Shaping a minibinder against CheW

The starting design is a helical minibinder of 91 residues that rests its first and third helices against a surface made mostly of strands. Its target is the purine-binding chemotaxis protein CheW from Cytophagales, or possibly one domain of it. All structures and binding changes here are computed predictions, not observations.

Target: METASVSGAYLTFLLGDEKFAVHVDNVQEVVELNQITKVPNTPDYMLGIINLRGRVLPLLDTRLKLGLPAGERTSKNRILILEIAEADEKTIQIGAIVDVAREVVEINMQQIQKPADIDSYRHSTPVTGIVNNQGDITMIIDINKVFSTADISIVNEF

Starting design: MSEEERRRILESYKRFFKMAQRAFHELARAYREIMGGNLDEEFHEILREYDIIVRDFNNAIRARDAESAMMTLITLFALVRKLGRKVKRNQ

This is the structural model for those sequences.
């Protein structure tokens, strides 16, 4: 069973004014923004590297990866520590900055508008479903369609 | 957020946490049965991490700190998955 659009616990977050949700199985941790070490000559979505209790992780701008405008850094920013797929059932960890980490909620399959409807309108984002709560739209994303090992190739050389 | 919304959210997190704790204990029991008392250092680290998570969650609830409770809950979910994978690999 894929975890991208199934019943279960989801972490909701904001990018700008847009609400998104990711299945908690892909989230290792939610942490506050800390010192970022910039890596020269990298794409704009590669913010640099961070030190998480001795572990060095790449930090990516989720807004830019989704084609959204970059935002200002604020005290509300959080870093989602995500596990993304690599070959052979392996995973790697990355940091993904978000504007606000909101809450954990239960989402049932019945609440999710199906991807086929989204695909028929040729959406360009890796949105796998939506939840419409009286006009309050939450976009469910598959983080493996947002981030890939190619995004971190330059920092992996260090 | 209102106090009523905060109370609802914290009660929801308590329910999520209790469910994840049950899953953790069931997996820990399964692991001990599989390994027959031959427990590795990684398993002991998972148990120590679990104790810290429980303490941090209880502190967050006591402080009515919904964000800290949420962040701790996410960490527990991840720890349960880690232990689950460990149990599966040793079956």
């Amino acid at each position: 069973m894929e975890t991208a659009s199934v019943s279960g616990a989801y972490l909701t977050f904001l990018l700008g004014d847009e609400k998104f949700a990711v299945h908690v199985d892909n989230v290792q941790e939610v942490v506050e923004l800390n010192q970022i070490t910039k890596v020269p000559n990298t794409p704009d979505y590669m913010l640099g590297i961070i030190n998480l209790r001795g572990r060095v992780l790449p930090l990516l701008d989720t807004r830019l990866k989704l084609g959204l405008p970059a935002g200002e850094r604020t005290s509300k920013n959080r870093i989602l520590i995500l596990e993304i797929a690599e070959a052979d059932e392996k995973t790697i960890q990355i940091g993904a900055i978000v504007d606000v980490a909101r809450e954990v909620v239960e989402i049932n399959m019945q609440q999710i508008q199906k991807p086929a409807d989204i695909d028929s309108y040729r959406h360009s984002t890796p949105v796998t479903g939506i939840v419409n709560n009286q006009g309050d739209i939450t976009m469910i994303i598959d983080i493996n369609k947002v981030f890939s090992t190619a995004d971190i190739s330059i920092v992996n050389e260090f | 957020m209102s106090e009523e919304e905060r109370r609802r959210i914290l009660e929801s997190y308590k329910r999520f946490f209790k469910m994840a704790q049950r899953a953790f204990h069931e997996l820990a029991r399964a692991y001990r049965e599989i390994m027959g008392g031959n427990l590795d250092e990684e398993f002991h680290e998972i148990l120590r991490e679990y104790d810290i998570i429980v303490r941090d969650f209880n502190n967050a609830i006591r402080a009515r700190d919904a964000e800290s409770a949420m962040m701790t809950l996410i960490t527990l979910f991840a720890l349960v998955r880690k232990l689950g994978r460990k149990v599966k690999r040793n079956q």

On binder helix 3, M70, M71, L73, I74 and F77 cover a largely hydrophobic patch that includes the target's A9, V24, V27, V30 and V104. Salt bridges flank it, joining binder E67 to target R78 and binder R81 to target D25. From helix 1, Y13 hydrogen-bonds to the target backbone at V104, with F16 alongside. Each candidate is made from, and compared with, the best design so far, called the template.

What happens when F77L replaces an aromatic ring on helix 3 with leucine?

Prediction: Computed affinity falls sharply, and the template stays. F77 lies against the target's A9 and V24, whereas the leucine candidate cannot be placed reliably. These small hydrophobic residues probably need a broad ring to cover them.

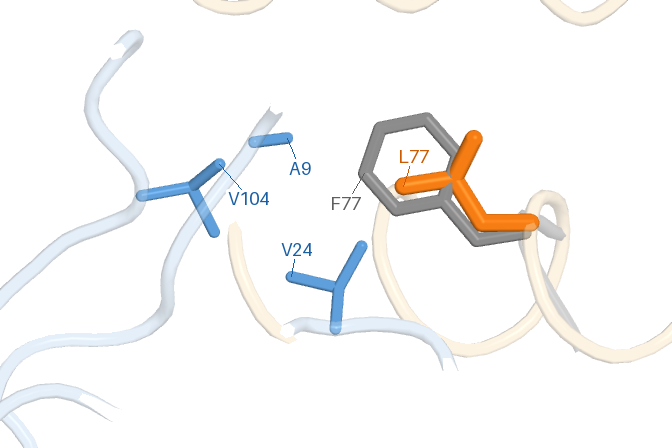
F77L overlaid on the template's pose near target A9, V24 and V104, with the old side chain gray, the new orange and target residues blue. The close-ups each come from a single predicted structure, whose polar contacts are dashed; a bond that most other predictions lack is treated as absent in the text.

How do E11R and F16L, both on helix 1, fare?

Prediction: This candidate is predicted to bind more tightly and becomes the template. Binder position 11 has no lasting contact either way. L16 keeps F16's contact with target E106 but leaves A9 and V104, and binder R15 gains a salt bridge to E106. Binder M70 and I74 lose target A101 and V30, respectively. The new bridge may outweigh the lost packing, though neither replacement can be credited alone.

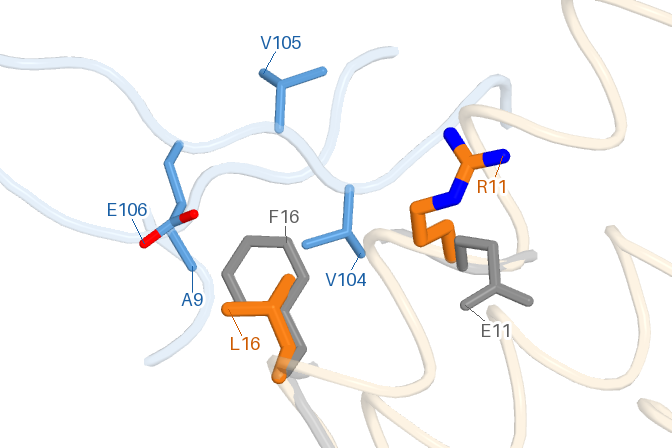
F16L and E11R, with target A9, V104, V105 and E106.

What if Y13K on helix 1 accompanies F77L?

Prediction: The pair comes out far behind in the prediction. K13 preserves the tyrosine's packing and backbone hydrogen bond at target V104 and adds a salt bridge to E103. L77, however, only grazes target V24, where the ring sits firmly. Since F77L is damaging alone, it is the likelier cause.

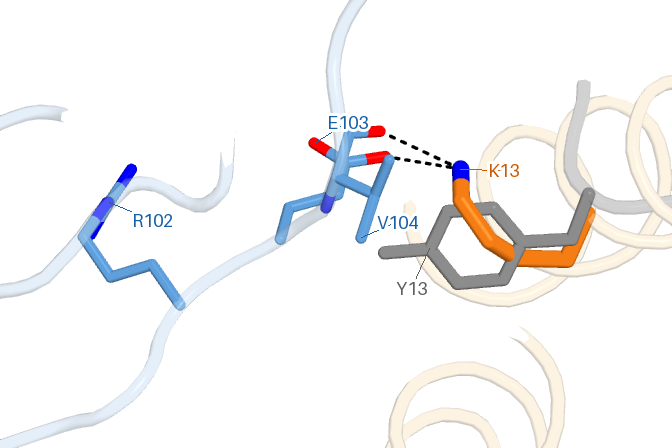
Y13K beside target R102, E103 and V104.

Where do R8S on helix 1 and A78M on helix 3 lead?

Prediction: Predicted affinity falls steeply. In the template, binder R8 pairs with target E103 and binder A78 sits against target Q28; the candidate has no dependable placement. Serine cannot supply the charge, and methionine may crowd a spot suited to alanine, so either could be responsible.

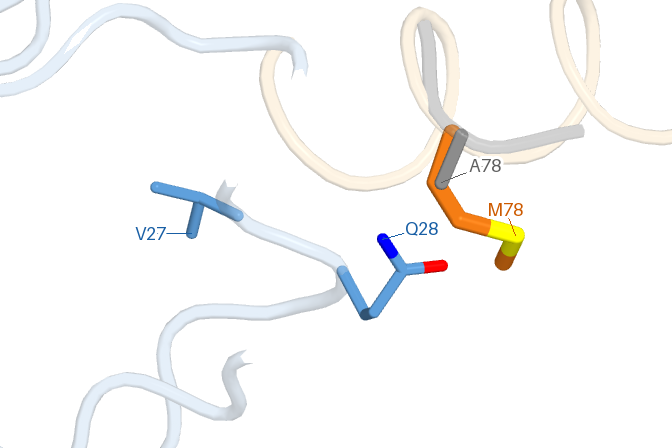
A78M beside target V27 and Q28.

What does S12R do on helix 1?

Prediction: Predicted affinity rises, and R12 enters the template. Serine makes no lasting contact, but arginine forms a salt bridge with target E103, hydrogen-bonds to the backbone of V104 and lies against V105. This replacement stands alone, so the gain belongs to it, probably because a long, positive side chain can reach both the acid and the strand's backbone.

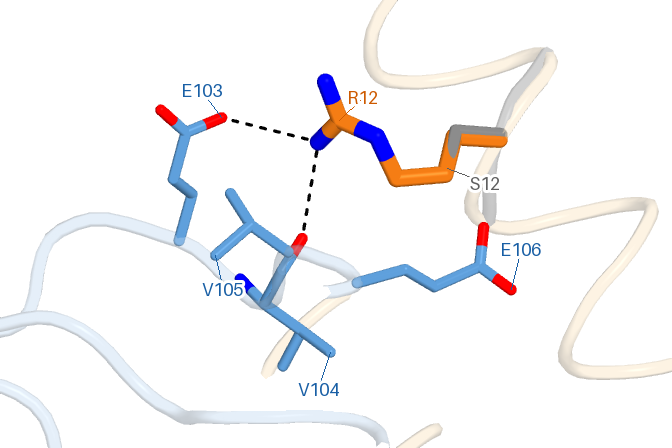
S12R with target E103, V104, V105 and E106.

Does G84L, farther along helix 3, make a difference?

Prediction: Predicted affinity is about level, so the template keeps glycine. Neither residue engages the target steadily. Leucine generally favors helices more than glycine does, but that brings no evident benefit here.

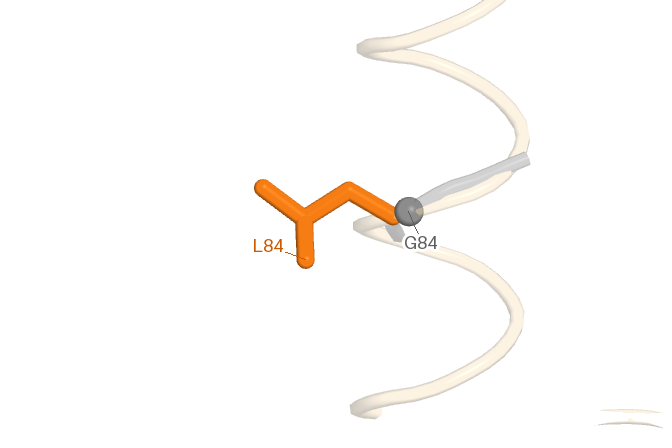
G84L, with no target residue near enough to draw.

What about A20L and A23R on helix 1, together with L76F on helix 3?

Prediction: The candidate comes out ahead in the prediction, and all three replacements pass into the template. None of these positions holds a steady target contact before or after, so the contacts do not explain the gain. Larger side chains might stabilize the binder's own helices, but that is conjecture.

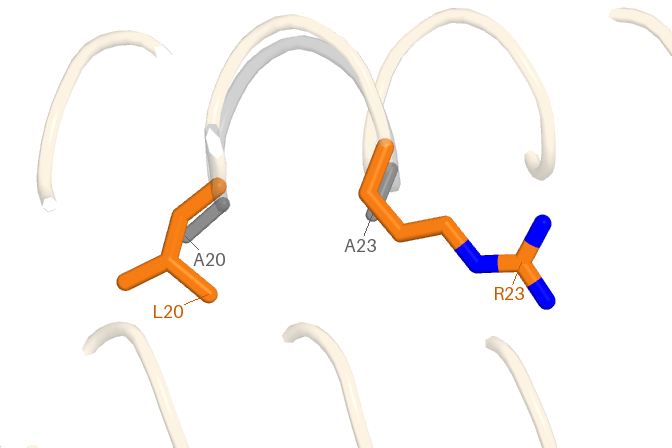
A20L and A23R, with no target residue within drawing range.

How does helix 3 respond to I74V with T75R?

Prediction: Modelled binding hardly changes, and the template stands. I74 now touches the target's L11, V24, V27, E29, V30 and V104; the shorter valine retains only V27, E29 and V30. R75, like threonine, merely brushes target Q28 and E29, while binder R81 loses its hydrogen bond to the backbone of target V24. Valine apparently preserves enough hydrophobic packing.

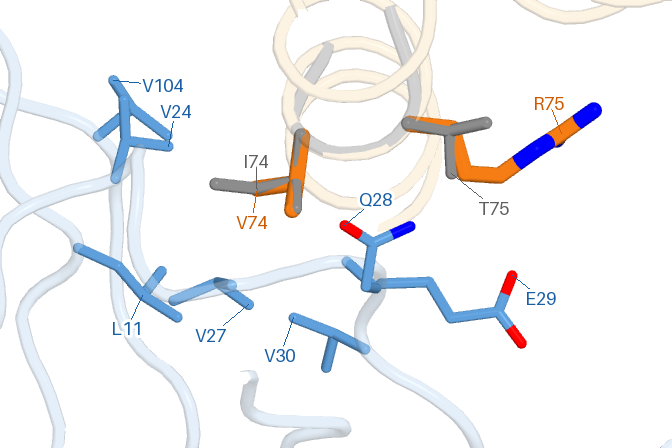
I74V and T75R among target L11, V24, V27, Q28, E29, V30 and V104.

What follows from combining R12L, M70L and F77R?

Prediction: The candidate is predicted to bind far more weakly. It has no trustworthy pose to set against the template, where R12 bridges to target E103, M70 meets target L11, A101 and E103, and F77 covers target A9 and V24. Removing a salt bridge and putting charge on a hydrophobic patch are both plausible costs, and the share of M70L is unknown.

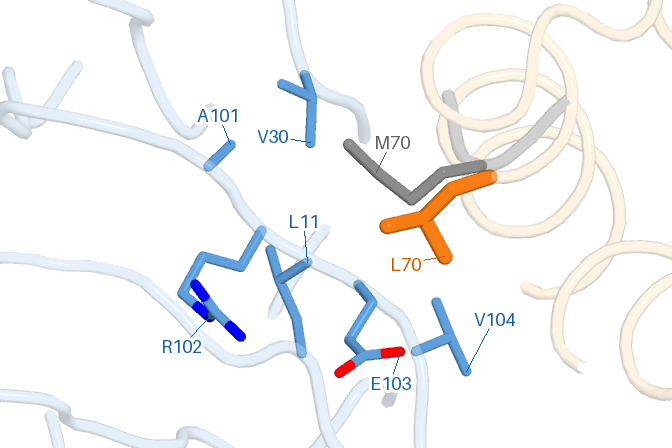
M70L overlaid on the template's pose, with target L11, V30 and A101 through V104.

Which way do M71E and F77M move the design?

Prediction: Predicted affinity falls, and neither is kept. M71 touches target V30 and V31; E71 keeps V30 and adds a salt bridge to target R78. M77 still reaches target A9 and V24. Elsewhere, binder R15, L73 and I74 lose target E106, V104 and L11, respectively. The added charge pair seems not to repay the looser interface.

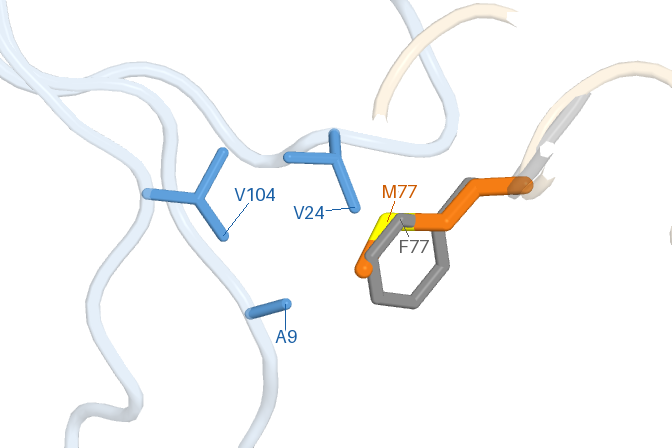
F77M near target A9, V24 and V104.

And if E67D, on helix 3, is paired with F77L?

Prediction: This pair trails far behind in the prediction. The shorter D67 maintains the salt bridge to target R78, while L77 holds target V24 but loses A9. Binder R12, R15 and I74 also give up target V105, E106 and L11, respectively. The missing ring is again the main suspect.

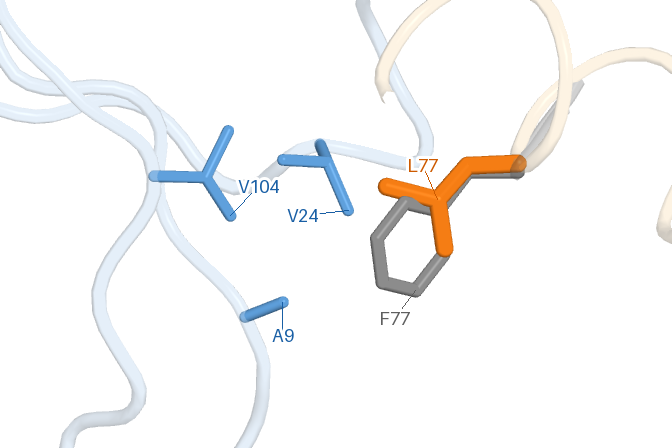
F77L with target A9, V24 and V104.

What comes of I74N and R81F, both on helix 3?

Prediction: There is a large fall in predicted affinity, and no reliable pose emerges. Asparagine puts a polar group where I74 fills the hydrophobic center. Phenylalanine can reproduce neither R81's salt bridge with target D25 nor its hydrogen bonds to the backbone of V24, D25 and V27. Either change could be costly.

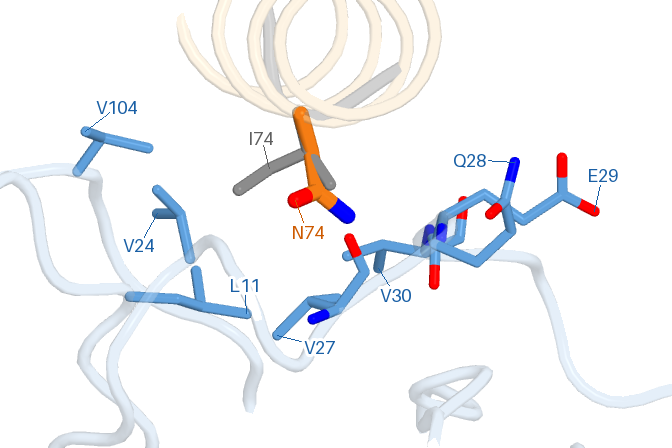
I74N overlaid on the template's pose, among target L11, V24, V27 through V30, and V104.

How does a candidate with R15K, M70F and R81L compare?

Prediction: It is predicted to bind much more weakly, and its position on the target is uncertain. Lysine retains the charge that R15 offers target E106, but phenylalanine may fit poorly where flexible M70 meets target L11, A101 and E103. Leucine also lacks the polar groups that R81 uses around target D25.

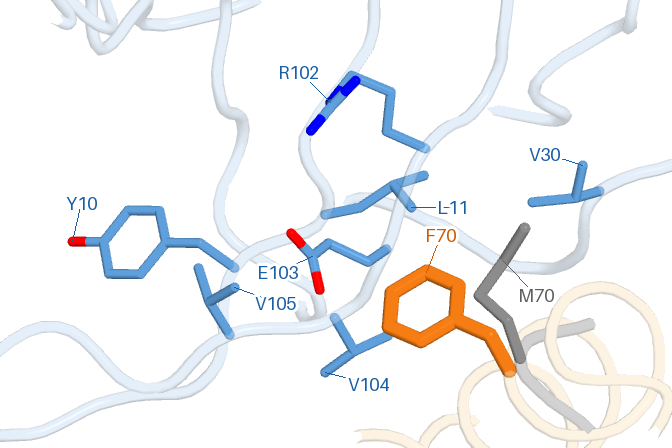
M70F overlaid on the template's pose, with target Y10, L11, V30 and R102 through V105.

What is the effect of I9V on helix 1 plus M70P?

Prediction: Computed affinity drops a long way. Binder position 9 only skims target E103 in either form. P70 touches target V104 in place of methionine's L11, A101 and E103, and the binder shifts. Y13 loses its hydrogen bond to target V104, L73 its packing there, and E67 its bridge to target R78. Proline, which lacks a backbone hydrogen-bond donor, probably distorts helix 3.

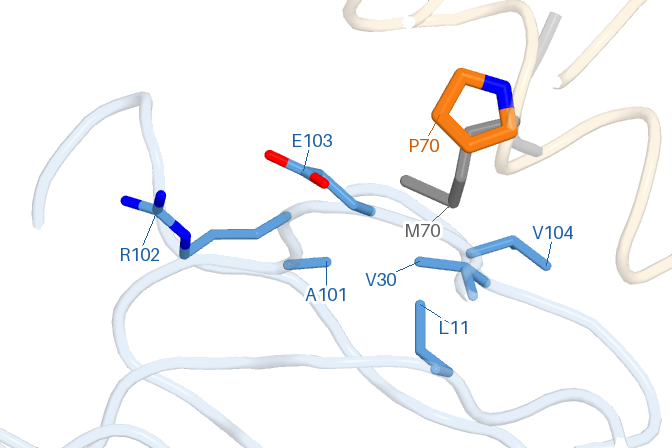
M70P with target L11, V30 and A101 through V104.

What should we expect from R15M with F77Y?

Prediction: Candidate and template come out about even in the prediction, so the template stays. M15 gives up the salt bridge to target E106, while Y77 covers target A9 and V24 as phenylalanine does. This suggests that either ring serves and that the R15 bridge is dispensable, although opposing effects could cancel.

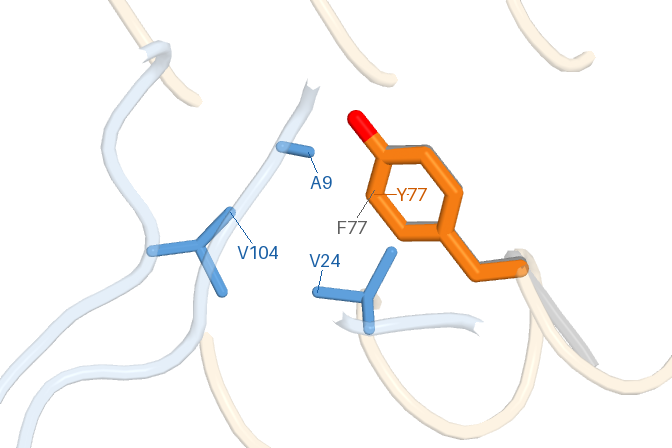
F77Y beside target A9, V24 and V104.

How do M71W, I74F and R81I play out on helix 3?

Prediction: Much weaker binding is predicted, with no settled placement. M71 against target V30 and V31, and I74 in the middle of the patch, give way to rings that may be too bulky. Isoleucine also removes R81's means of bonding around target D25. These possible causes cannot be separated.

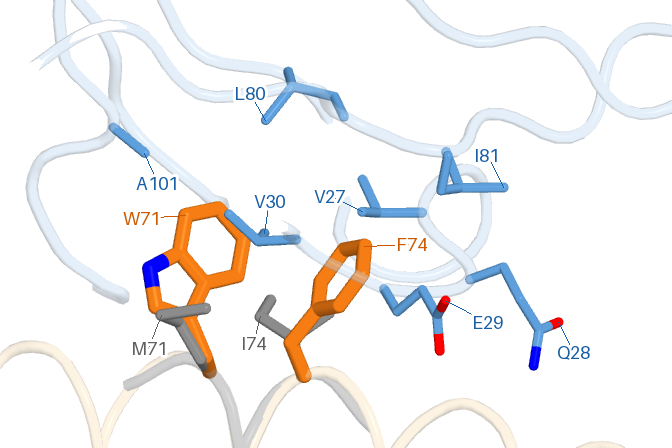
I74F and M71W overlaid on the template's pose, with target V27 through V30, L80, I81 and A101.

Where does the combination of R12K, I74V and T75K land?

Prediction: Predicted affinity holds roughly steady, and the template is retained. K12 keeps the bridge to target E103 and the backbone bond to V104, but not the contact with V105. V74 loses target L11 and V104, while K75 settles against target E29 and binder I9 against target E103. Conserving charge at 12 and hydrophobicity at 74 seems sufficient.

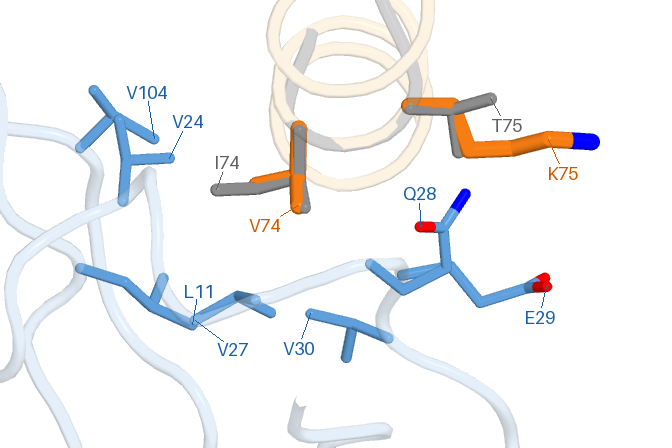
I74V and T75K among target L11, V24, V27 through V30, and V104.

What do L73A, I74T and R81M do together?

Prediction: They put the candidate far behind in the prediction, without a credible pose. Alanine shortens L73's reach toward target V104, threonine brings a hydroxyl into I74's hydrophobic seat, and methionine lacks the charge R81 presents to target D25. All three may contribute.

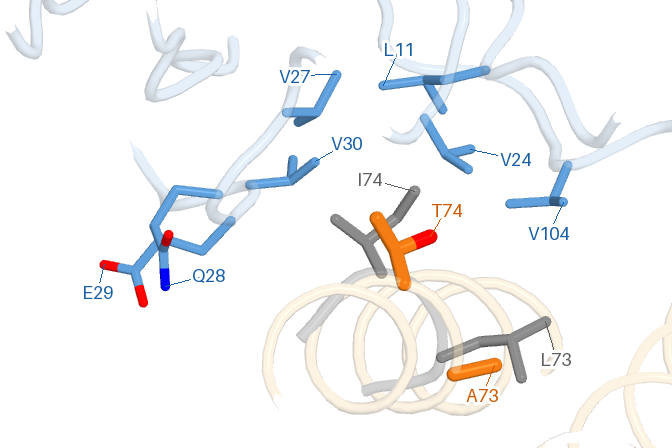
I74T and L73A overlaid on the template's pose, with target L11, V24, V27 through V30, and V104.

The best design overall carries E11R, S12R, F16L, A20L, A23R and L76F. It is predicted to bind far more tightly than the starting design, through a confidently modelled interface.

Final design: MSEEERRRILRRYKRLFKMLQRRFHELARAYREIMGGNLDEEFHEILREYDIIVRDFNNAIRARDAESAMMTLITFFALVRKLGRKVKRNQ

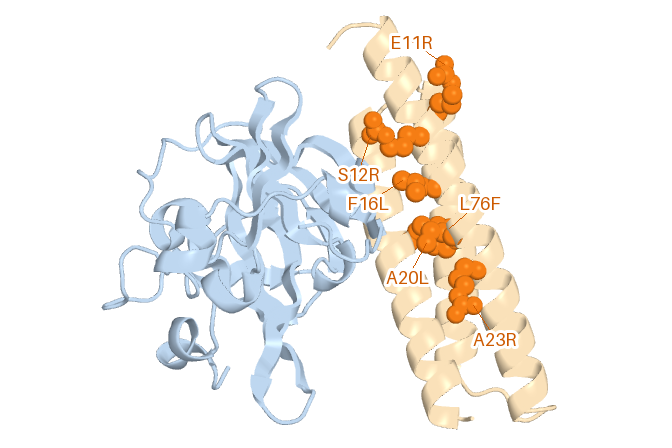
The whole final complex, with the target pale blue, the binder pale orange and side chains that differ from the start as orange spheres.

What, then, does CheW want from a binder? The predictions favor a hydrophobic face on helix 3, with phenylalanine or tyrosine at 77 over target A9 and V24, isoleucine or valine at 74, and M70, M71 and L73 alongside. At its edges they favor an acid at 67 facing target R78, a small residue at binder position 78, and arginine at 81 for target D25 and the nearby backbone, although none of these three is varied alone. On helix 1, they favor a long, positive side chain at 12 for target E103, with a hydrogen-bond donor at 13 for the backbone of target V104.

The predictions argue most directly against leucine at 77. From combined replacements, they also discourage charge at 77, polar or aromatic residues at 74, proline at 70 and hydrophobic substitutes for R81.